# Nanobody variants against a ClpS domain protein

The target is a bacterial adaptor protein ClpS core domain-containing protein.

Target sequence: MARIADSLPSIIERPDEQVQDSSHGEGWMVTVYNNETNTYDEVILILMIATHCNAEEAYIETWEIDHLGKSVVHRASQETCQEVASVIATIGIQVEVSQEWAD

Starting nanobody, numbered sequentially along the chain: EVQLVESGGGLVQPGRSLTLSCAASGSISTLFSAGWYRQAPGKQRELVAAIEVFITEYADSVKGRFTISRDNAKNSIYLQMNSLRPEDTALYYCARIRLSGGGYDYWGQGTQVTVSS

Backbone model:
């Protein structure tokens, strides 16, 4: 069956990492991976809860997960990223905490 | 139990209008990303209109005639159908959109729209 969200509108296709500035410099990130079981609404809601982003940002990240396979949804300290990841994991989606850079 | 309930269908003459409603029942979360689908006898189910957080999309056959909208306070979506044609006759369903490989999460019994002169 066809899905209407097969493409991201052109103005959304290039988020220039505006979120990056608010959390950059902590050195850790949270990445969420695609699956075939969660709905858009489940992912949107959990991202808003876990990272305190608005619905528009959560939708863009969900679209990236769906169409690009993954999205970096948060950047912070290791402890904060682990907390964020634990909340996201509650919907059964694969989530990873990794170091963006050393020092 | 059914979590999405469609209503508003009926028998109408060509050129008339109908509004379909889809409401979440029970303890309900949001309907950020959902859509209306239809299935005519002997045909596959097809997407009619979808609404995302800040975008809407329509099948080419209904653009300019149908409008999808959302009321977040009621956890409901609506389909305003204007200038109805006999080819719009179908059972209409609402459903939520899944990640990769997308399909219907589930739907209820649907609501019948019949356009006949």
């Amino acid at each position: 069956m066809a899905r209407i969200a097969d493409s991201l509108p052109s103005i959304i296709e290039r988020p220039d990492e505006q979120v990056q500035d608010s959390s950059h410099g902590e050195g850790w990130m949270v990445t969420v991976y695609n699956n075939e079981t969660n709905t858009y609404d489940e992912v949107i809601l959990i991202l808003m809860i876990a990272t305190h982003c608005n619905a528009e940002e959560a939708y863009i990240e969900t679209w990236e997960i769906d169409h690009l396979g993954k999205s970096v949804v948060h950047r912070a300290s290791q402890e904060t990223c682990q907390e964020v990841a634990s909340v996201i994991a509650t919907i059964g989606i694969q989530v990873e905490v990794s170091q963006e850079w050393a020092d | 139990e059914v979590q999405l309930v469609e209503s508003g269908g009926g028998l109408v003459q060509p050129g008339r209008s109908l509004t379909l409603s889809c409401a979440a029942s029970g303890s309900i979360s949001t309907l950020f990303s959902a859509g209306w689908y239809r299935q005519a006898p002997g045909k596959q189910r097809e997407l009619v209109a979808a609404i995302e957080v800040f975008i809407t999309e329509y099948a080419d056959s209904v653009k300019g005639r149908f409008t999808i909208s959302r009321d977040n306070a009621k956890n409901s979506i609506y389909l305003q159908m204007n200038s109805l044609r006999p080819e719009d006759t179908a059972l209409y369903y609402c459903a939520r959109i899944r990640l990769s490989g997308g399909g219907y999460d589930y739907w209820g019994q649907g609501t019948q729209v019949t356009v006949s002169s």

All structures and outcomes described here come from computed predictions, not from measurements.

## CDR2 and the CDR3 loop

I55T/E57W/S100A/Y104F ranks better than the starting nanobody and becomes the template. In CDR2, positions 55 and 57 give up their contacts with target P9 and I4, respectively. In CDR3, A100 keeps the serine's packing against target E36 and its backbone hydrogen bond to target D66, while position 104 stays off the interface. Binder F32 gains target A55 as some other packing is lost, so the contacts do not clearly explain the improvement.

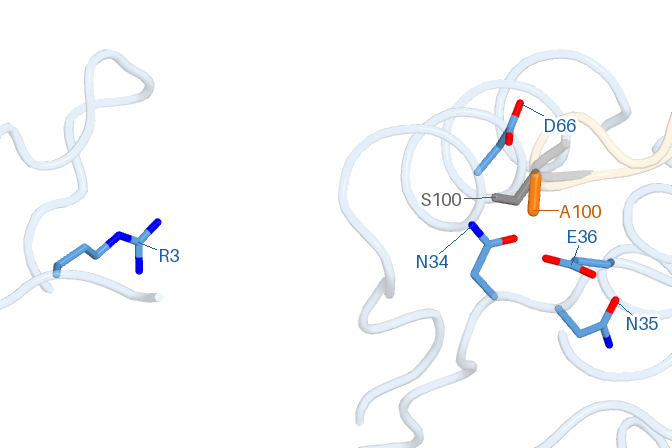
S100A near target N34, E36 and D66, with the old side chain gray, the new one orange and target residues blue. These views use one predicted model apiece and draw its polar contacts as dashes; the text follows the consensus of the predictions, so the two can differ.

I28L/L31Y/R98L/L99F is predicted to be severely damaging, and no reliable complex is obtained. In the template, binder I28 touches target L45, L31 makes a backbone hydrogen bond to target D41, and R98 and L99 lie against target N38. With both CDR1 and CDR3 altered, the cause cannot be localized.

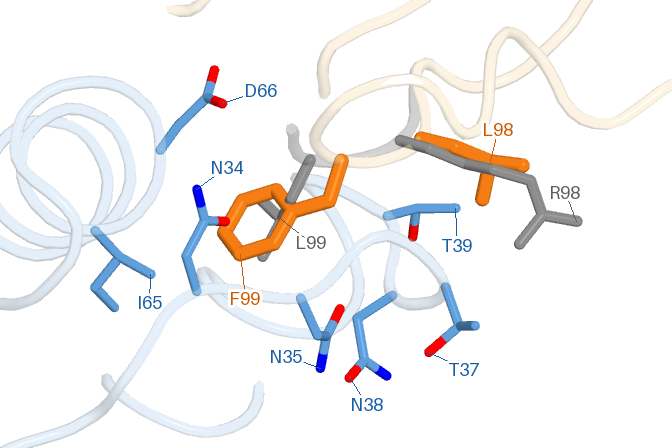
L99F and R98L overlaid on the template pose, near target N35, N38 and D66.

E52R/L99V also ranks far worse, leaving the binding mode uncertain. The mutations reverse a charge beside target Y59 and shorten the leucine that rests against target N38 and Y40. Valine branches closer to the backbone and may fit there less well, although the arginine could equally be responsible.

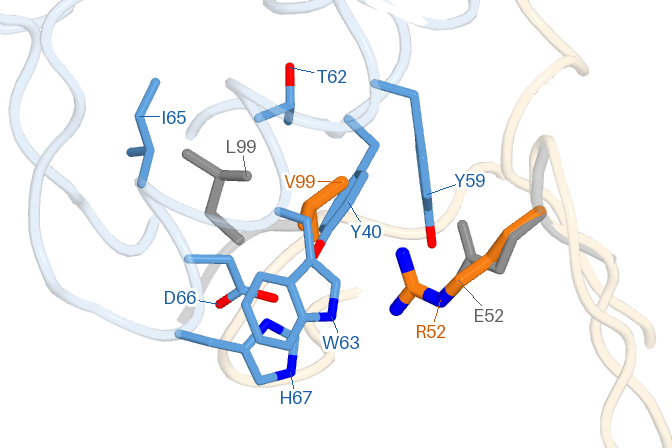
L99V and E52R overlaid on the template pose, near target Y40, Y59 and D66.

With S33G/L99F, predicted affinity decreases sharply and the nanobody cannot be placed with confidence. Binder S33 and L99 both contact target Y40 in the template. Removing one side chain and enlarging the other plausibly spoils the fit around this tyrosine.

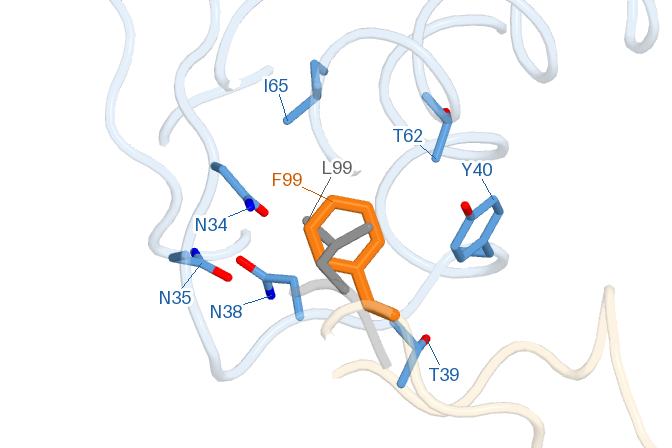
L99F among target N35, N38, Y40 and I65.

I97F/A100S is computed to be favorable and is carried forward. Binder F97 preserves the main-chain hydrogen bond with target Y40, while the restored S100 keeps the backbone bond to target D66 but lacks alanine's contact with target E36. The nanobody shifts on the target, and the local contacts offer no evident reason for the gain.

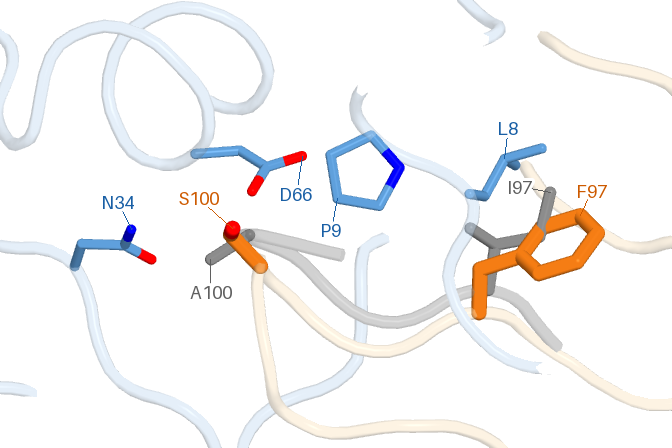
A100S and I97F near target L8, P9, N34 and D66, with the previous binder overlaid on the new pose.

## Contacts around target Y40, D41 and Y59

L31R/V53K/S100Y/G101H is expected to reduce affinity greatly and yields no dependable pose. Lysine replaces a compact valine lying against target E56 and Y59, and positions 31 and 100, whose backbones bond to target D41 and D66, both grow. Crowding in any of the three loops is a possible cause.

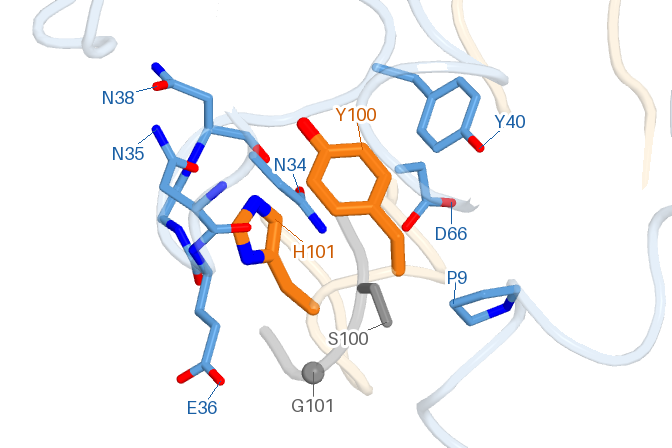
S100Y and G101H overlaid on the template pose, near target N34, E36 and D66.

R96H/G102R ranks far worse. Binder H96 still touches target D41, R102 meets target E36 more fully than glycine did, and I28 settles against target E42 in a shifted pose. These contacts do not account for the loss. One possibility is that histidine, being mostly neutral, complements the acidic D41 less well than arginine.

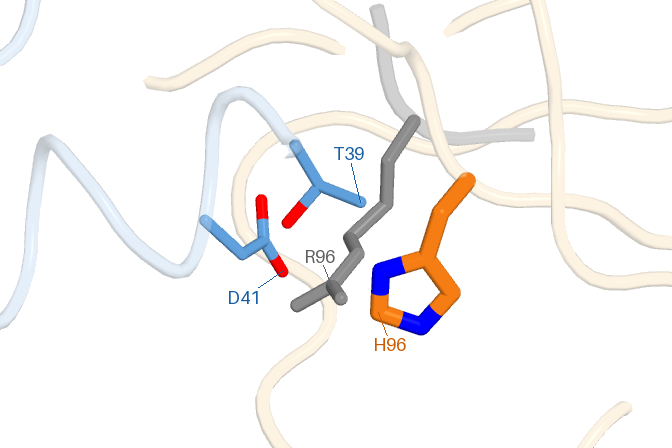
R96H beside target T39 and D41.

E52D/L99G is computed to be strongly unfavorable, with no well-defined complex. Template L99 lies among target N35, N38, Y40 and V43 and pairs its backbone with that of N38. Glycine removes this nonpolar bulk and may loosen the loop, while the shorter binder D52 may not reach target I12 and Y59 as glutamate does.

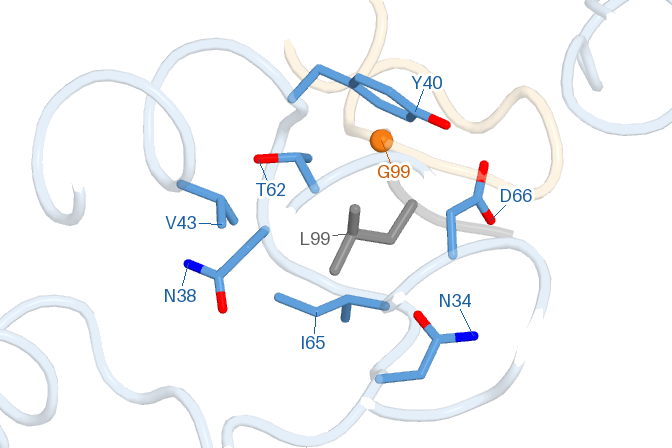
L99G overlaid on the template pose, near target N38, Y40 and V43.

Predicted affinity drops steeply for S33I/V53M/R98I/L99T, whose placement is unreliable. Binder I33 adds bulk beside target Y40, and T99 puts a smaller, polar group in the leucine's site. Isoleucine at 98 also lacks the side-chain donors with which arginine bonds to the backbone of target T37. Any of these could contribute.

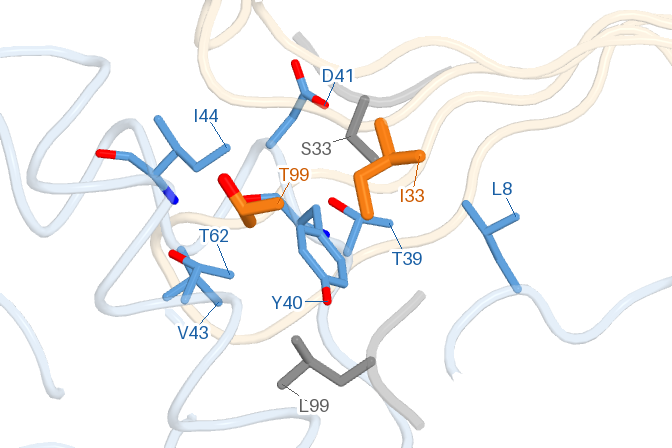
L99T and S33I overlaid on the template pose, near target Y40, D41 and V43.

S33H/L99H is likewise predicted to be highly damaging and gives no credible pose. Polar rings replace both the small serine and the aliphatic leucine next to target Y40. Together with S33G/L99F, this suggests that at least one of the two positions has narrow requirements.

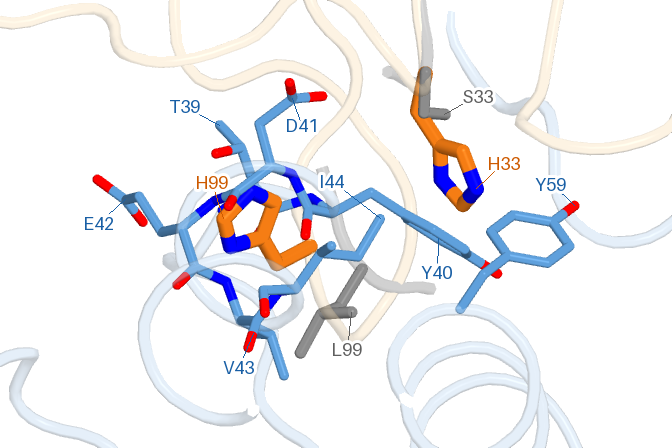
L99H and S33H overlaid on the template pose, near target Y40, D41 and I44.

## The interface periphery

F97L/F104L ranks worse than the template. Binder L97 retains the main-chain bond to target Y40, position 104 still has no persistent partner, and binder D105 gains a contact with target T39. The aromatic rings may help shape CDR3, but the target contacts leave the decline unexplained.

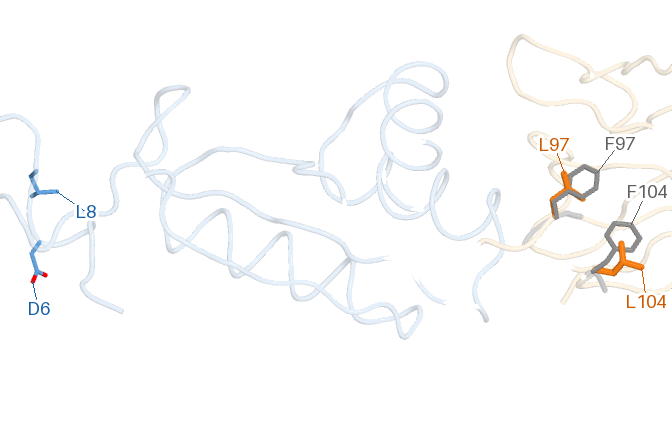
F97L and F104L with target D6 and L8.

I28G/W57E is predicted to be advantageous and becomes the template. Binder I28 only grazes target E42 and L45, and G28 remains marginally in touch with L45. Restoring E57 removes the tryptophan's contact with target I11. The pose shifts and binder D105 meets target T39, so shedding peripheral bulk may let the loops settle better.

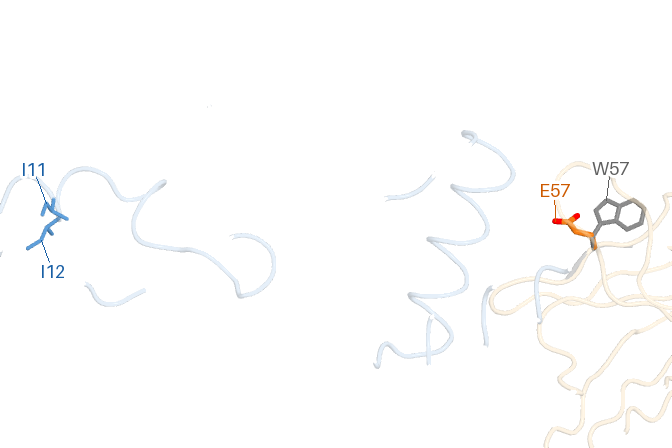
W57E near target I11 and I12.

E57D/F97I is predicted to be tolerated, ranking about level with the template, which is retained. Neither acid at binder position 57 holds a lasting target contact, and binder R96 picks up target T39. Position 97 bonds to target Y40 through its main chain, which isoleucine can do as well as phenylalanine.

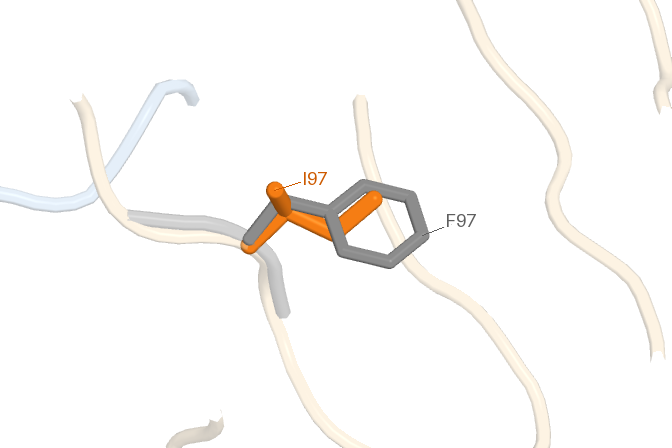
F97I, with no target residue close enough to be drawn.

## CDR1 on the target helices and CDR3 on the adjoining loop

T30H/S100N is expected to reduce affinity substantially. Binder H30 trades threonine's hydrogen bond to target D41 for contact with target L45. Nearby, binder L31 loses its backbone bond to D41, and F32 leaves target A55. In CDR3, N100 still touches target N34 but no longer hydrogen bonds to it. The thinner polar network is a likely cause, though neither mutation is isolated.

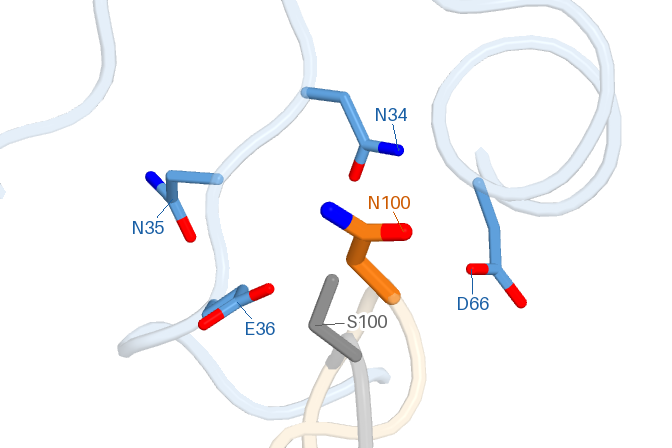
S100N near target N34, E36 and D66, with the template overlaid on the new pose.

Predicted affinity decreases with F32L/E52F. Binder L32 keeps target D41 and I44 but loses M48 and A55, which the phenyl ring reaches. As the pose shifts, binder F52 adds target I12, R96 forms a salt bridge with target D41, and D105 leaves target T39. The reduced nonpolar packing at position 32 may outweigh the gains.

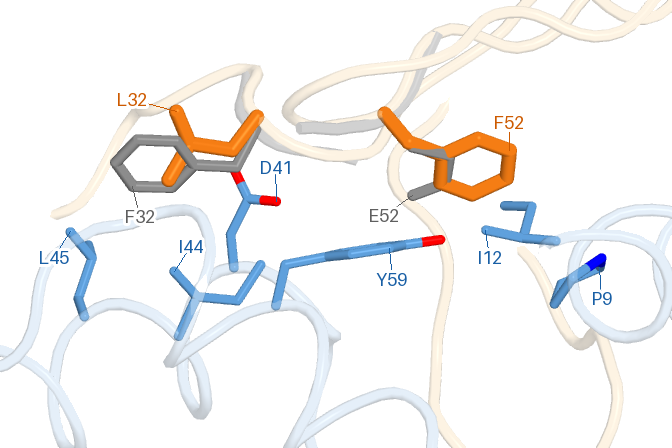
F32L and E52F near target I12, D41, I44 and Y59, with the template overlaid on the new pose.

L99I/S100R ranks far worse and has no trustworthy pose. Isoleucine preserves hydrophobicity but moves the branch point beside the backbone bond to target N38. Arginine is much longer than the serine that bonds to target N34. Either change in shape could unseat CDR3.

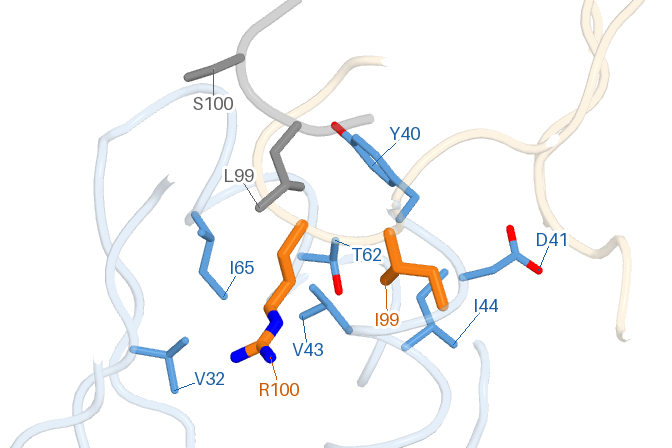
L99I and S100R overlaid on the template pose, near target Y40, V43 and I65.

G28I/S29A/F97I/G101S is computed to be unfavorable. Binder I28 contacts target E42 and L45, while I97 and S100 engage target I4 and R3 near the N-terminus. Meanwhile, binder F32 loses target A55, and R98 loses its bond to the backbone of target T37. The added peripheral contacts appear not to compensate for the central ones.

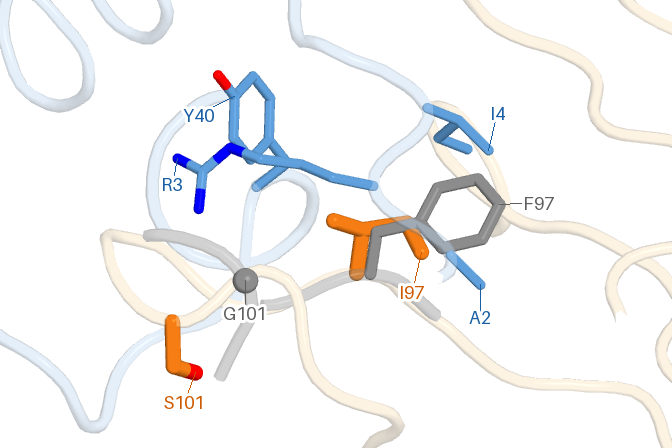
F97I and G101S near target R3, I4 and Y40, with the template overlaid on the new pose.

A large decrease in predicted affinity accompanies S33R/R96L/F97W/S100N, and the complex is poorly defined. Arginine may crowd the space that binder S33 occupies beside target Y40, while L96 removes a positive charge next to target D41. S100N again appears in a strongly disfavored variant, but its own share is unknown.

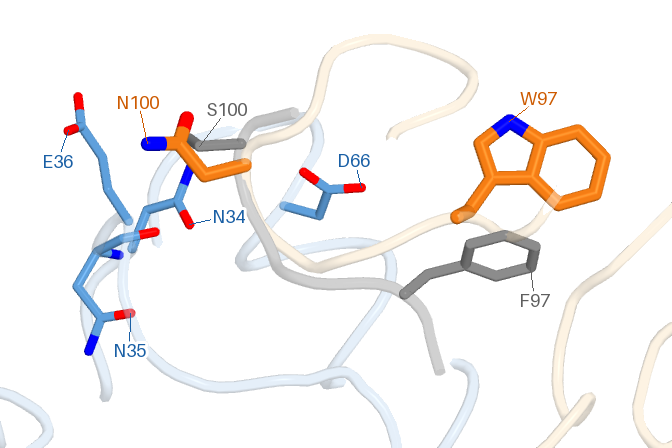
S100N and F97W with target N34, E36 and D66.

S33G/V53T/F54Y/D105R is predicted to be very damaging, with no convincing binding mode. It adds hydroxyl groups to the nonpolar CDR2 pair that covers target E56, Y59 and I60. It also removes the serine side chain beside target Y40 and reverses a charge next to target T39. These effects cannot be separated.

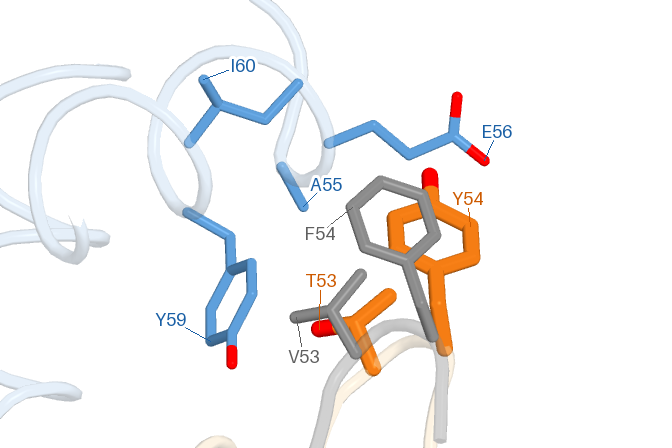
F54Y and V53T overlaid on the template pose, near target E56, Y59 and I60.

## The interface as a whole

The best design is the template established by I28G/W57E. It differs from the start by I28G/I55T/I97F/Y104F, ranks far better, and has a confidently predicted interface.

Final sequence: EVQLVESGGGLVQPGRSLTLSCAASGSGSTLFSAGWYRQAPGKQRELVAAIEVFTTEYADSVKGRFTISRDNAKNSIYLQMNSLRPEDTALYYCARFRLSGGGFDYWGQGTQVTVSS

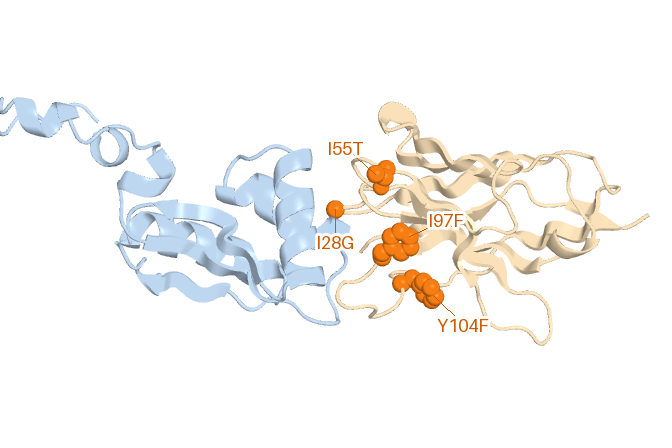
The final complex, with the target pale blue, the binder pale orange and side chains that differ from the start as orange spheres.

The predictions favor a CDR3 that follows target N34 to Y40, with main-chain hydrogen bonds from binder positions 97 and 99. Leucine is preferred at 99 for packing against target N35, N38 and Y40. Position 100 suits a small residue, serine or alanine, whose backbone bonds to target D66, and R98 supplies a bond to target T37. Position 97 accepts phenylalanine or, in some settings, isoleucine.

Around target D41, the favored binder offers hydrogen bonds from T30 and the backbone of residues 31 to 33, with a small serine at 33 and a positive R96 nearby. Aromatic F32 spans target I44, M48 and A55. In CDR2, E52 and the nonpolar V53 and F54 gather around target Y59.

The predictions disfavor variants that replace binder L99 or S33, enlarge position 100, or trade central contacts for peripheral ones. Since every variant combines mutations, these preferences for single positions remain inferences.